User: The surface at issue lies on an ArsR family transcriptional regulator from Paenibacillus, one of a family of bacterial DNA-binding regulators. The binder, a 65-residue minibinder, covers a mostly helical face, rich in aromatic and other hydrophobic side chains, with a few positive charges among them. These are the two starting sequences.

Target: MEQAKPNPDNKPAMDVFQAIADPSRRKLLEMLGDEEMPVTAISSHFSMTRTAVSKHLRILTDAGLLTERKVGRETRYRLEPAPLQELKRWLAYYDRFWDNKMLALQRYVESSDDSQTSSS
Starting binder: MSEREKETLEIAKKEAKSYLKDGVSPYETYLSSFFYARYKGFSRKSTSKILDEVKEFIIEELKNQ

This is the structural model for those sequences.
Amino acid sequence: MEQAKPNPDNKPAMDVFQAIADPSRRKLLEMLGDEEMPVTAISSHFSMTRTAVSKHLRILTDAGLLTERKVGRETRYRLEPAPLQELKRWLAYYDRFWDNKMLALQRYVESSDDSQTSSS
Amino acid sequence: MSEREKETLEIAKKEAKSYLKDGVSPYETYLSSFFYARYKGFSRKSTSKILDEVKEFIIEELKNQ
């Protein structure tokens, strides 16, 4: 059984880390989860324009984080988990140091607001 | 800090300020900088230096209301 696919060194057109650096794109991935959705359904969950949603979907697709499937006149998008396994392996290098940096920021934000009753 | 690190830090600060203005949490803002530094290919040491500076920048921005 032959496969008429290009070179097995399929590199995505967009870097995964670049693609997920934007917090809106991370929310899009979270919202999709294990569902398959058209652009109209995706954009109805966000306050950004449909054009902005479409741009984010293209970026995520170019990074290999989404696959698209044409169903009639619609294009539907689904999470592709394979690139996330590479991200998980990379993040393991930061596991023991990450919490300290995030805890320091979180403590600052919480201590400046939490312990005082403020008027206004 | 190398020239490359300084350039990346300045971009990260500009992006962080924009995210905070748009109501993105300090945590999510910091995480965006983390992924950006990784995208630029910095080592763990260099990423840590950049992120320490971003953390201080975020704290200072929050003080300015």
């Amino acid at each position: 059984m032959e496969q008429a696919k290009p070179n097995p060194d399929n590199k995505p057109a967009m870097d995964v880390f670049q693609a997920i650096a934007d917090p809106s794109r991370r929310k899009l991935l979270e919202m999709l989860g294990d569902e398959e959705m058209p652009v109209t359904a995706i954009s109805s969950h966000f306050s950004m324009t449909r054009t902005a949603v479409s741009k984010h979907l293209r970026i995520l697709t170019d990074a290999g984080l989404l696959t698209e499937r044409k169903v009639g006149r619609e294009t539907r998008y689904r999470l592709e988990p394979a690139p996330l396994q590479e991200l998980k392996r990379w993040l393991a290098y930061y596991d023991r140091f990450w919490d300290n940096k995030m805890l320091a920021l979180q403590r600052y934000v919480e201590s400046s607001d939490d312990s005082q009753t403020s008027s206004s | 800090m190398s020239e490359r690190e300084k350039e990346t830090l300045e971009i990260a600060k500009k992006e962080a300020k924009s995210y905070l203005k748009d109501g993105v949490s300090p945590y999510e803002t910091y995480l965006s900088s983390f992924f950006y530094a990784r995208y630029k290919g910095f080592s763990r040491k260099s990423t840590s230096k950049i992120l320490d500076e971003v953390k201080e920048f975020i704290i200072e921005e929050l003080k300015n209301q």

What does the starting binder touch?

Reply: Its second helix does most of the work. F35 sits against the target's F17, I20, A21 and R26, while Y30 and F34 lie on a hydrophobic strip that includes the target's W90, Y94, W98 and M102. E28 forms a salt bridge with the target's R26. The third helix adds lighter contacts, among them a salt bridge from D52 to the target's K101. Every structure and binding outcome discussed here comes from computational prediction, not from experiment.

User: Take Y27Q and R38Q together, both in helix 2. Y27 lies on the target's M102, and R38 on the target's F17 and W90. How does this variant compare with the starting design?

Reply: The predicted effect is strongly positive, so both substitutions enter the reference. Q27 still touches M102. Q38 keeps F17 and W90 and gains a hydrogen bond to the target's Y94. A neutral polar side chain may suit position 38 better than a charged one, but the pair was not separated.

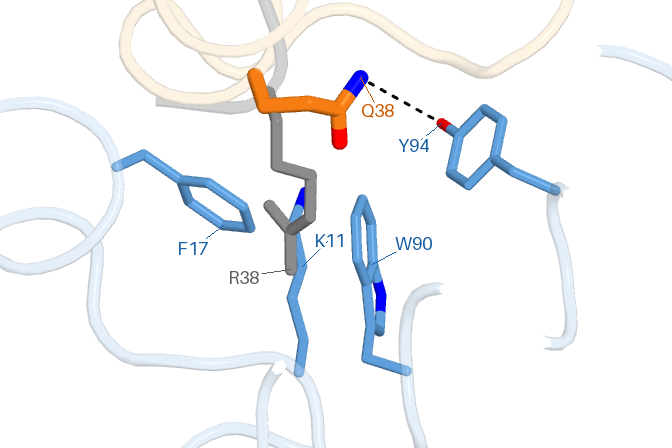
Close-up of R38Q, with the old side chain in gray, the new one in orange and the target's K11, F17, W90 and Y94 in blue. In every panel, a dashed line is a polar contact in that particular model; the text goes by what most predictions agree on, which may be fewer bonds.

User: Next, S25E, Y30L, F34L and D52E. S25, in a loop, has no steady contact. Y30 touches the target's W98, K101, M102 and L105; F34 touches W90, L91, Y94 and W98; D52 pairs with K101.

Reply: Together they are predicted to be beneficial, and all four are carried forward. The binder shifts on the surface. L30 now meets the target's F97, W98 and M102, L34 keeps W90, Y94 and W98, and E25 reaches Q106. E52 rests on F97, without the salt bridge to K101. Smaller leucines may fit more easily among these bulky target side chains, though no single substitution can be credited.

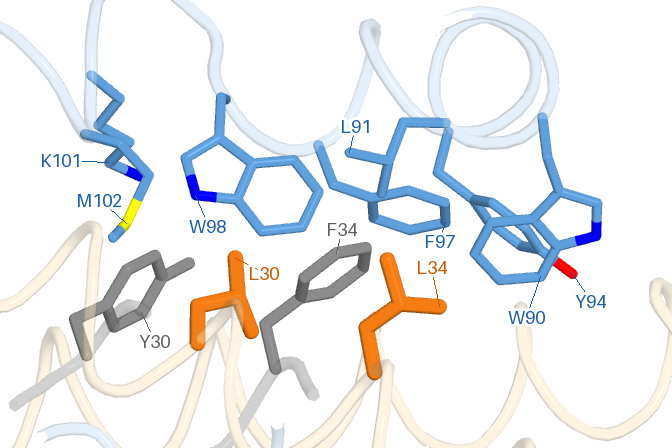
Close-up of F34L and Y30L beside the target's W90, L91, Y94, F97, W98, K101 and M102.

User: Against that reference, consider E28V, F35K, R44Q and L51A. E28 has its salt bridge and a backbone hydrogen bond to the target's R26. F35 is surrounded by F17, I20, A21, L87, W90 and L91. In helix 3, R44 touches Y93, and L51 touches Y94 and F97.

Reply: The predicted effect is strongly negative, and the reference stands. The model no longer places the binder with any confidence, so there are no new contacts to read. A likely contributor is K35, which would put a positive charge into a hydrophobic pocket close to the target's own R26, but the other three changes may share the blame.

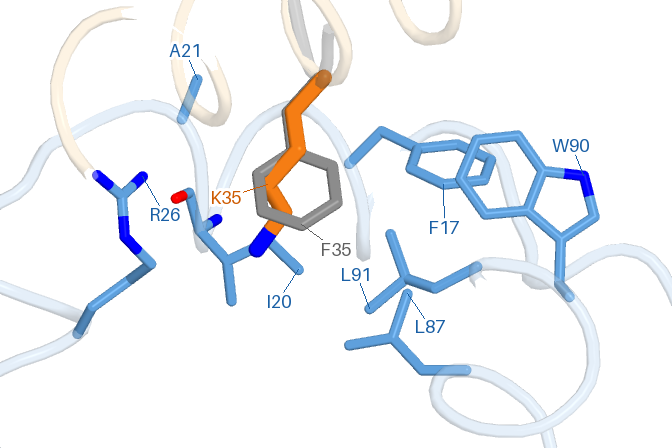
Close-up of F35K, the variant laid onto the reference's pose, with the target's F17, I20, A21, R26, L87, W90 and L91.

User: What about F42D alone? F42 is in the loop before helix 3 and has no steady contact with the target.

Reply: This substitution is predicted to be strongly deleterious, and F42 stays. The binder loses its reliable placement. Contacts with the target don't explain that; F42 may instead help hold the binder's own fold together, a role a charged aspartate would fill poorly.

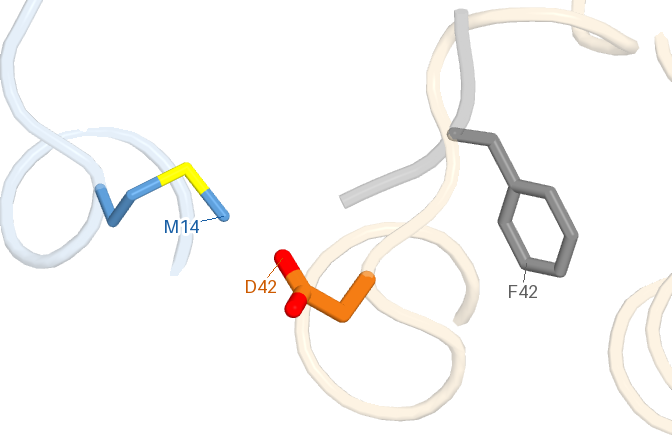
Close-up of F42D, the variant laid onto the reference's pose, with the target's M14.

User: And R44V by itself? In the reference, R44 touches only the target's Y93.

Reply: It is predicted to be beneficial, and V44 joins the reference. The binder shifts again, and V44 now sits among the target's W90, Y94, F97 and W98. The likely reason is that a hydrophobic side chain suits this aromatic cluster better than a charged one. In the new pose P26 regains L105 and V109, and E52 again pairs with K101.

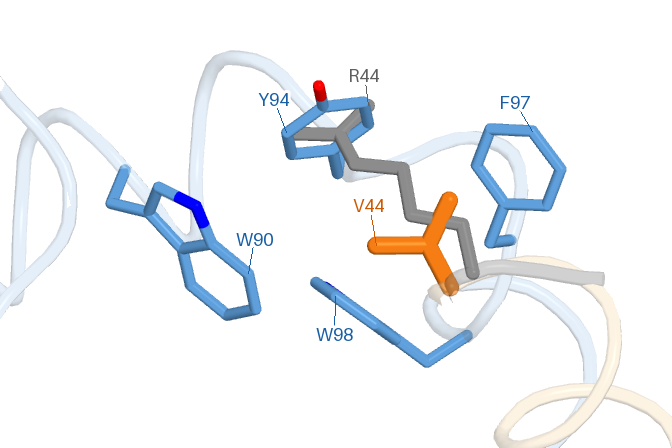
Close-up of R44V, the old binder laid onto the new pose, with the target's W90, Y94, F97 and W98.

User: From there, try L30D, L31K, L34V and V44A. L30 touches the target's M102 and L105, L31 touches R26 and M102, L34 touches L91 and W98, and V44 has its aromatic cluster.

Reply: The predicted effect is strongly negative, so none is kept. No dependable pose remains. Two charges replace leucines on a hydrophobic surface, and the other two side chains shrink; the loss probably reflects some mix of these, which this variant cannot divide.

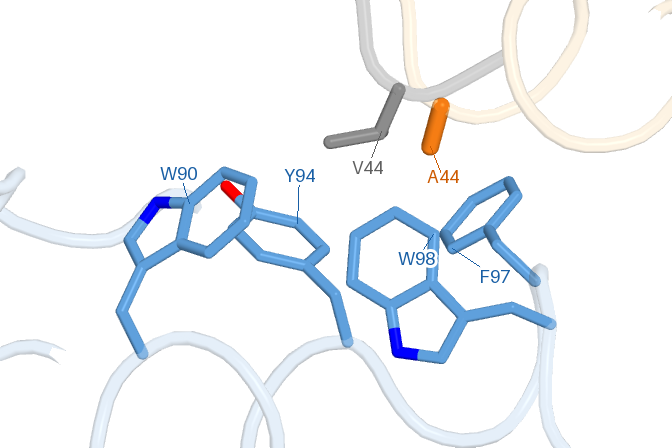
Close-up of V44A, the variant laid onto the reference's pose, with the target's W90, Y94, F97 and W98.

User: Now F35Y, T47Q, L51E and E52M. F35 fills the pocket of F17, I20, A21, R26, L87 and L91 on the target. T47 touches W98, L51 touches W98 and K101, and E52 holds the salt bridge to K101.

Reply: As a group they are predicted to be strongly deleterious, and the reference is unchanged. The binder's position becomes uncertain once more. The set adds polarity at F35 and L51 and removes the negative charge at 52, any of which could hurt.

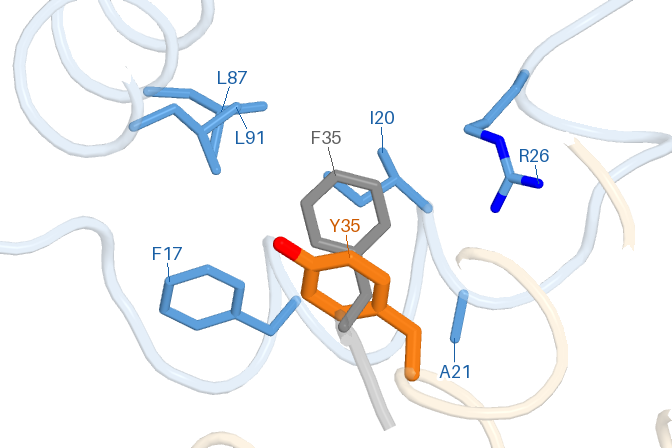
Close-up of F35Y, the variant laid onto the reference's pose, with the target's F17, I20, A21, R26, L87 and L91.

User: Consider P26V with E28K. P26, at the start of helix 2, touches the target's L105 and V109, while E28 binds R26 through both its salt bridge and its backbone.

Reply: The variant is predicted to be strongly deleterious, and P26 and E28 remain. Here the model does give a pose, though a shifted one. V26 has no steady contact, and K28 keeps only the backbone hydrogen bond to R26. Lysine and arginine are both positively charged, so they would tend to repel, but the loss at 26 may matter as well.

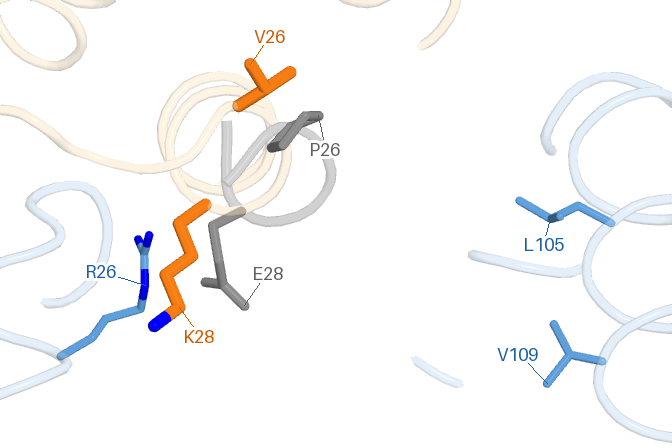
Close-up of P26V and E28K with the target's R26, L105 and V109.

User: L31E, on its own, would place an acid near the target's R26. L31 touches R26 and M102.

Reply: The predicted effect is strongly negative, and L31 stays. E31 does form a salt bridge with R26, and it touches W98, but the contact with M102 is gone. The new ion pair apparently doesn't repay the cost of putting a charge where a hydrophobic side chain had been.

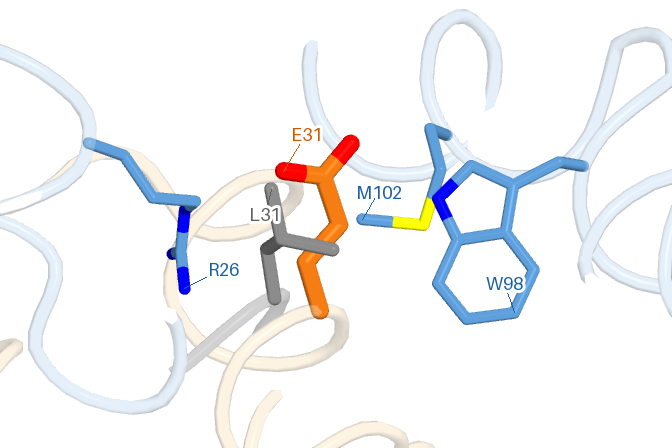
Close-up of L31E with the target's R26, W98 and M102.

User: Then Q27T alone. Q27 lies against the target's Q106.

Reply: This one is predicted to be neutral, and the reference keeps Q27. T27 still touches Q106 and adds L105. Both side chains are polar and uncharged, and the position seems to accept either.

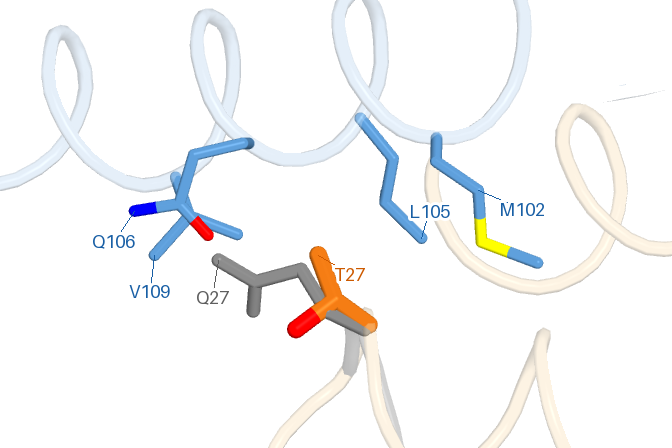
Close-up of Q27T with the target's M102, L105, Q106 and V109.

User: How about L30K with K55R? L30 touches the target's M102 and L105; K55, in helix 3, lies along K101.

Reply: Strongly deleterious, by prediction, and neither is adopted. The pose is lost. K55R preserves the charge, so L30K is the more suspect of the two: it sets a positive charge on a hydrophobic patch near the target's K101. That remains an inference, since the two were not tested apart.

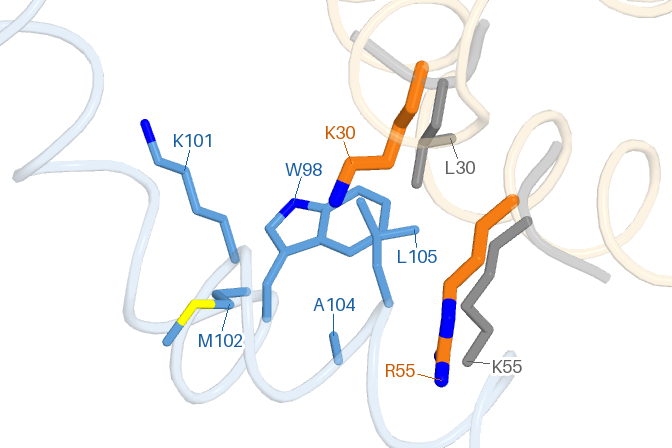
Close-up of L30K and K55R with the target's W98, K101, M102, A104 and L105.

User: Next, Q27V, Y36F, Q38E and V44A. Q27 touches the target's Q106, and Y36 only grazes A21. Q38 hydrogen-bonds to K11 and lies on F17 and W90, and V44 sits in its cluster.

Reply: Taken together, their predicted effect is strongly negative, and the reference holds. V27 actually gains M102 and L105, and F36 is as marginal as Y36 was. E38 loses the hydrogen bond to K11, while A44 no longer reaches W90 or W98. Alanine's smaller size may explain the thinner contact at 44, but the variant doesn't show which change costs most.

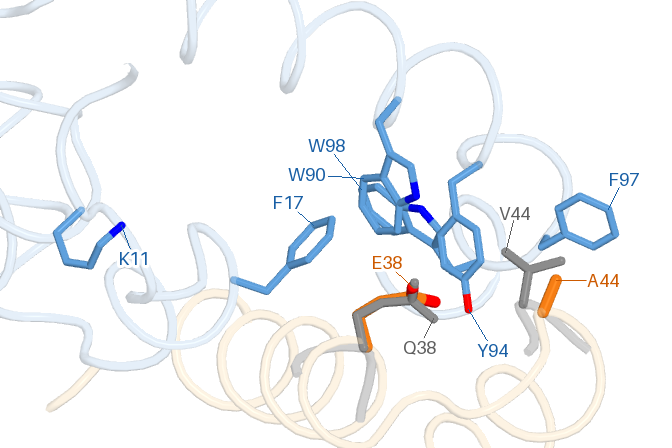
Close-up of Q38E and V44A with the target's K11, F17, W90, Y94, F97 and W98.

User: And Y39W alone? Y39 touches the target's F17 and Q18 and hydrogen-bonds to Q18.

Reply: It is predicted to be neutral, so Y39 is retained. W39 gives up the hydrogen bond but adds contact with M14. Its larger aromatic surface may offset the lost polar interaction.

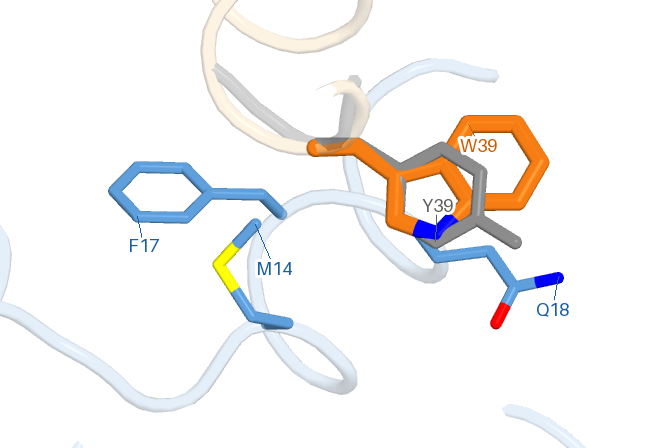
Close-up of Y39W with the target's M14, F17 and Q18.

User: What of P26A with Y36F? P26 touches the target's L105 and V109, and Y36 just grazes A21.

Reply: The pair is predicted to be strongly deleterious, and neither is kept. The binder shifts. A26 touches M102 and its backbone hydrogen-bonds to Q106, but L105 and V109 are lost. F36 contacts the target no differently from Y36, so the change at 26 looks the likelier cause, without being proven so.

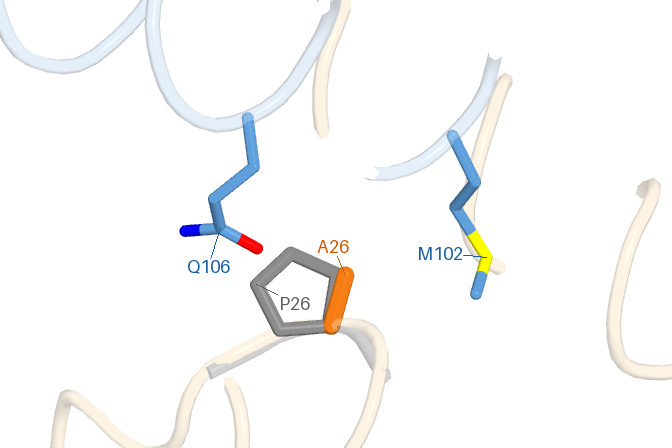
Close-up of P26A, the old binder laid onto the new pose, with the target's M102 and Q106.

User: Now L31E again, this time with Q38Y. L31 touches the target's R26 and M102; Q38 bonds to K11 and lies on F17 and W90.

Reply: The predicted effect is strongly negative, and the reference stays as it is. This time the model finds no trustworthy pose. L31E is already harmful alone in the predictions, so the result says little about Q38Y except that it brings no rescue.

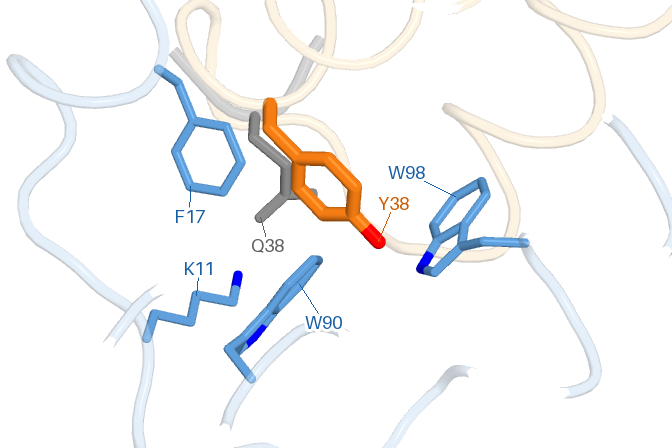
Close-up of Q38Y with the target's K11, F17, W90 and W98.

User: Q38W with E52I, then. Q38 has the contacts just described, and E52 pairs with the target's K101.

Reply: This variant is predicted to be strongly deleterious, and both original residues remain. Confidence in the binder's placement collapses. Isoleucine cannot form a salt bridge with K101, and tryptophan is much bulkier than glutamine; either could be responsible.

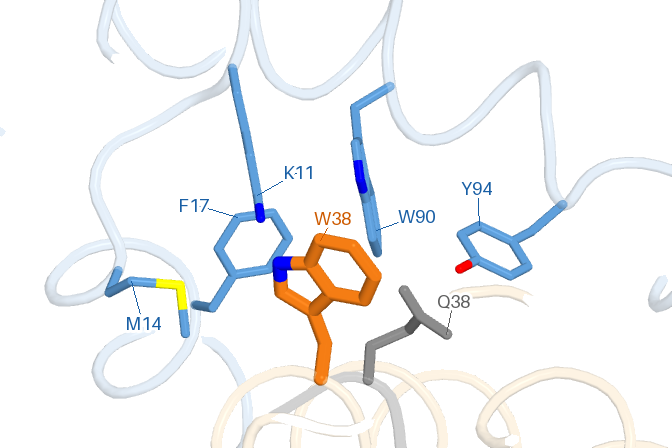
Close-up of Q38W with the target's K11, M14, F17, W90 and Y94.

User: Finally, L30S with K63M. L30 touches the target's M102 and L105, and K63, near the end of helix 3, touches Y108.

Reply: Again the predicted effect is strongly negative, and neither is adopted. The pose shifts, leaving S30 on W98 without M102 or L105, while M63 still touches Y108. Serine is small and polar, a probable handicap on this hydrophobic patch, though K63M can't be excluded.

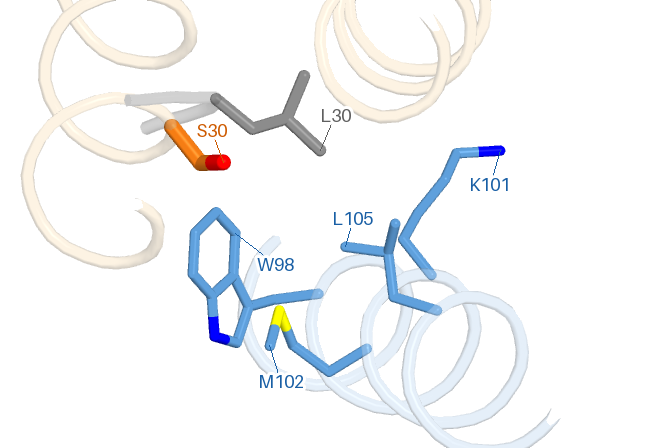
Close-up of L30S with the target's W98, K101, M102 and L105.

User: Which design is best overall, then?

Reply: The one carrying Y27Q, R38Q, S25E, Y30L, F34L, D52E and R44V. It is predicted to be far better than the starting design, with a confidently modelled interface, though whether it really binds is unknown.

Best design: MSEREKETLEIAKKEAKSYLKDGVEPQETLLSSLFYAQYKGFSVKSTSKILEEVKEFIIEELKNQ

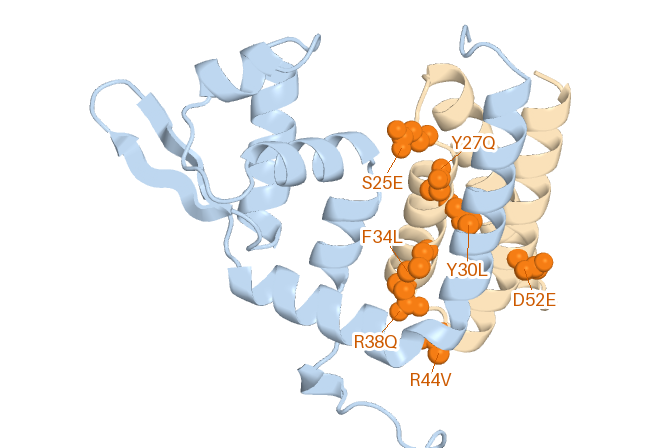
The whole final complex, target in pale blue and binder in pale orange, with the side chains that differ from the start as orange spheres.

User: What does this target want from a binder?

Reply: The predictions favor a hydrophobic core on helix 2, bordered by well-placed polar groups. Leucine does well at 30, 31 and 34, against the target's W98, M102, L105 and neighbors. At 31 a glutamate is harmful even alone; at 30, aspartate, lysine and serine all appear in failing variants, each with other changes. Phenylalanine at 35 fills the pocket around F17, I20 and A21, and proline at 26 covers L105 and V109; their replacements also failed, but only in company.

On helix 3, valine at 44 suits the cluster of W90, Y94, F97 and W98. Its advantage over arginine is seen in isolation, whereas alanine there appears only in failing groups.

Acids belong opposite the target's positive charges: glutamate at 28 for R26 and at 52 for K101. Glutamine at 38 can reach K11 while lying on F17 and W90, and no replacement for it has fared well, though none was tried alone. Positions 27 and 39 are more forgiving, accepting threonine and tryptophan respectively.

What to avoid is charge on the hydrophobic strip, even where it gains a salt bridge, and loss of the acids facing R26 and K101. F42 also deserves protection: the predictions penalize aspartate there although F42 has no steady contact with the target.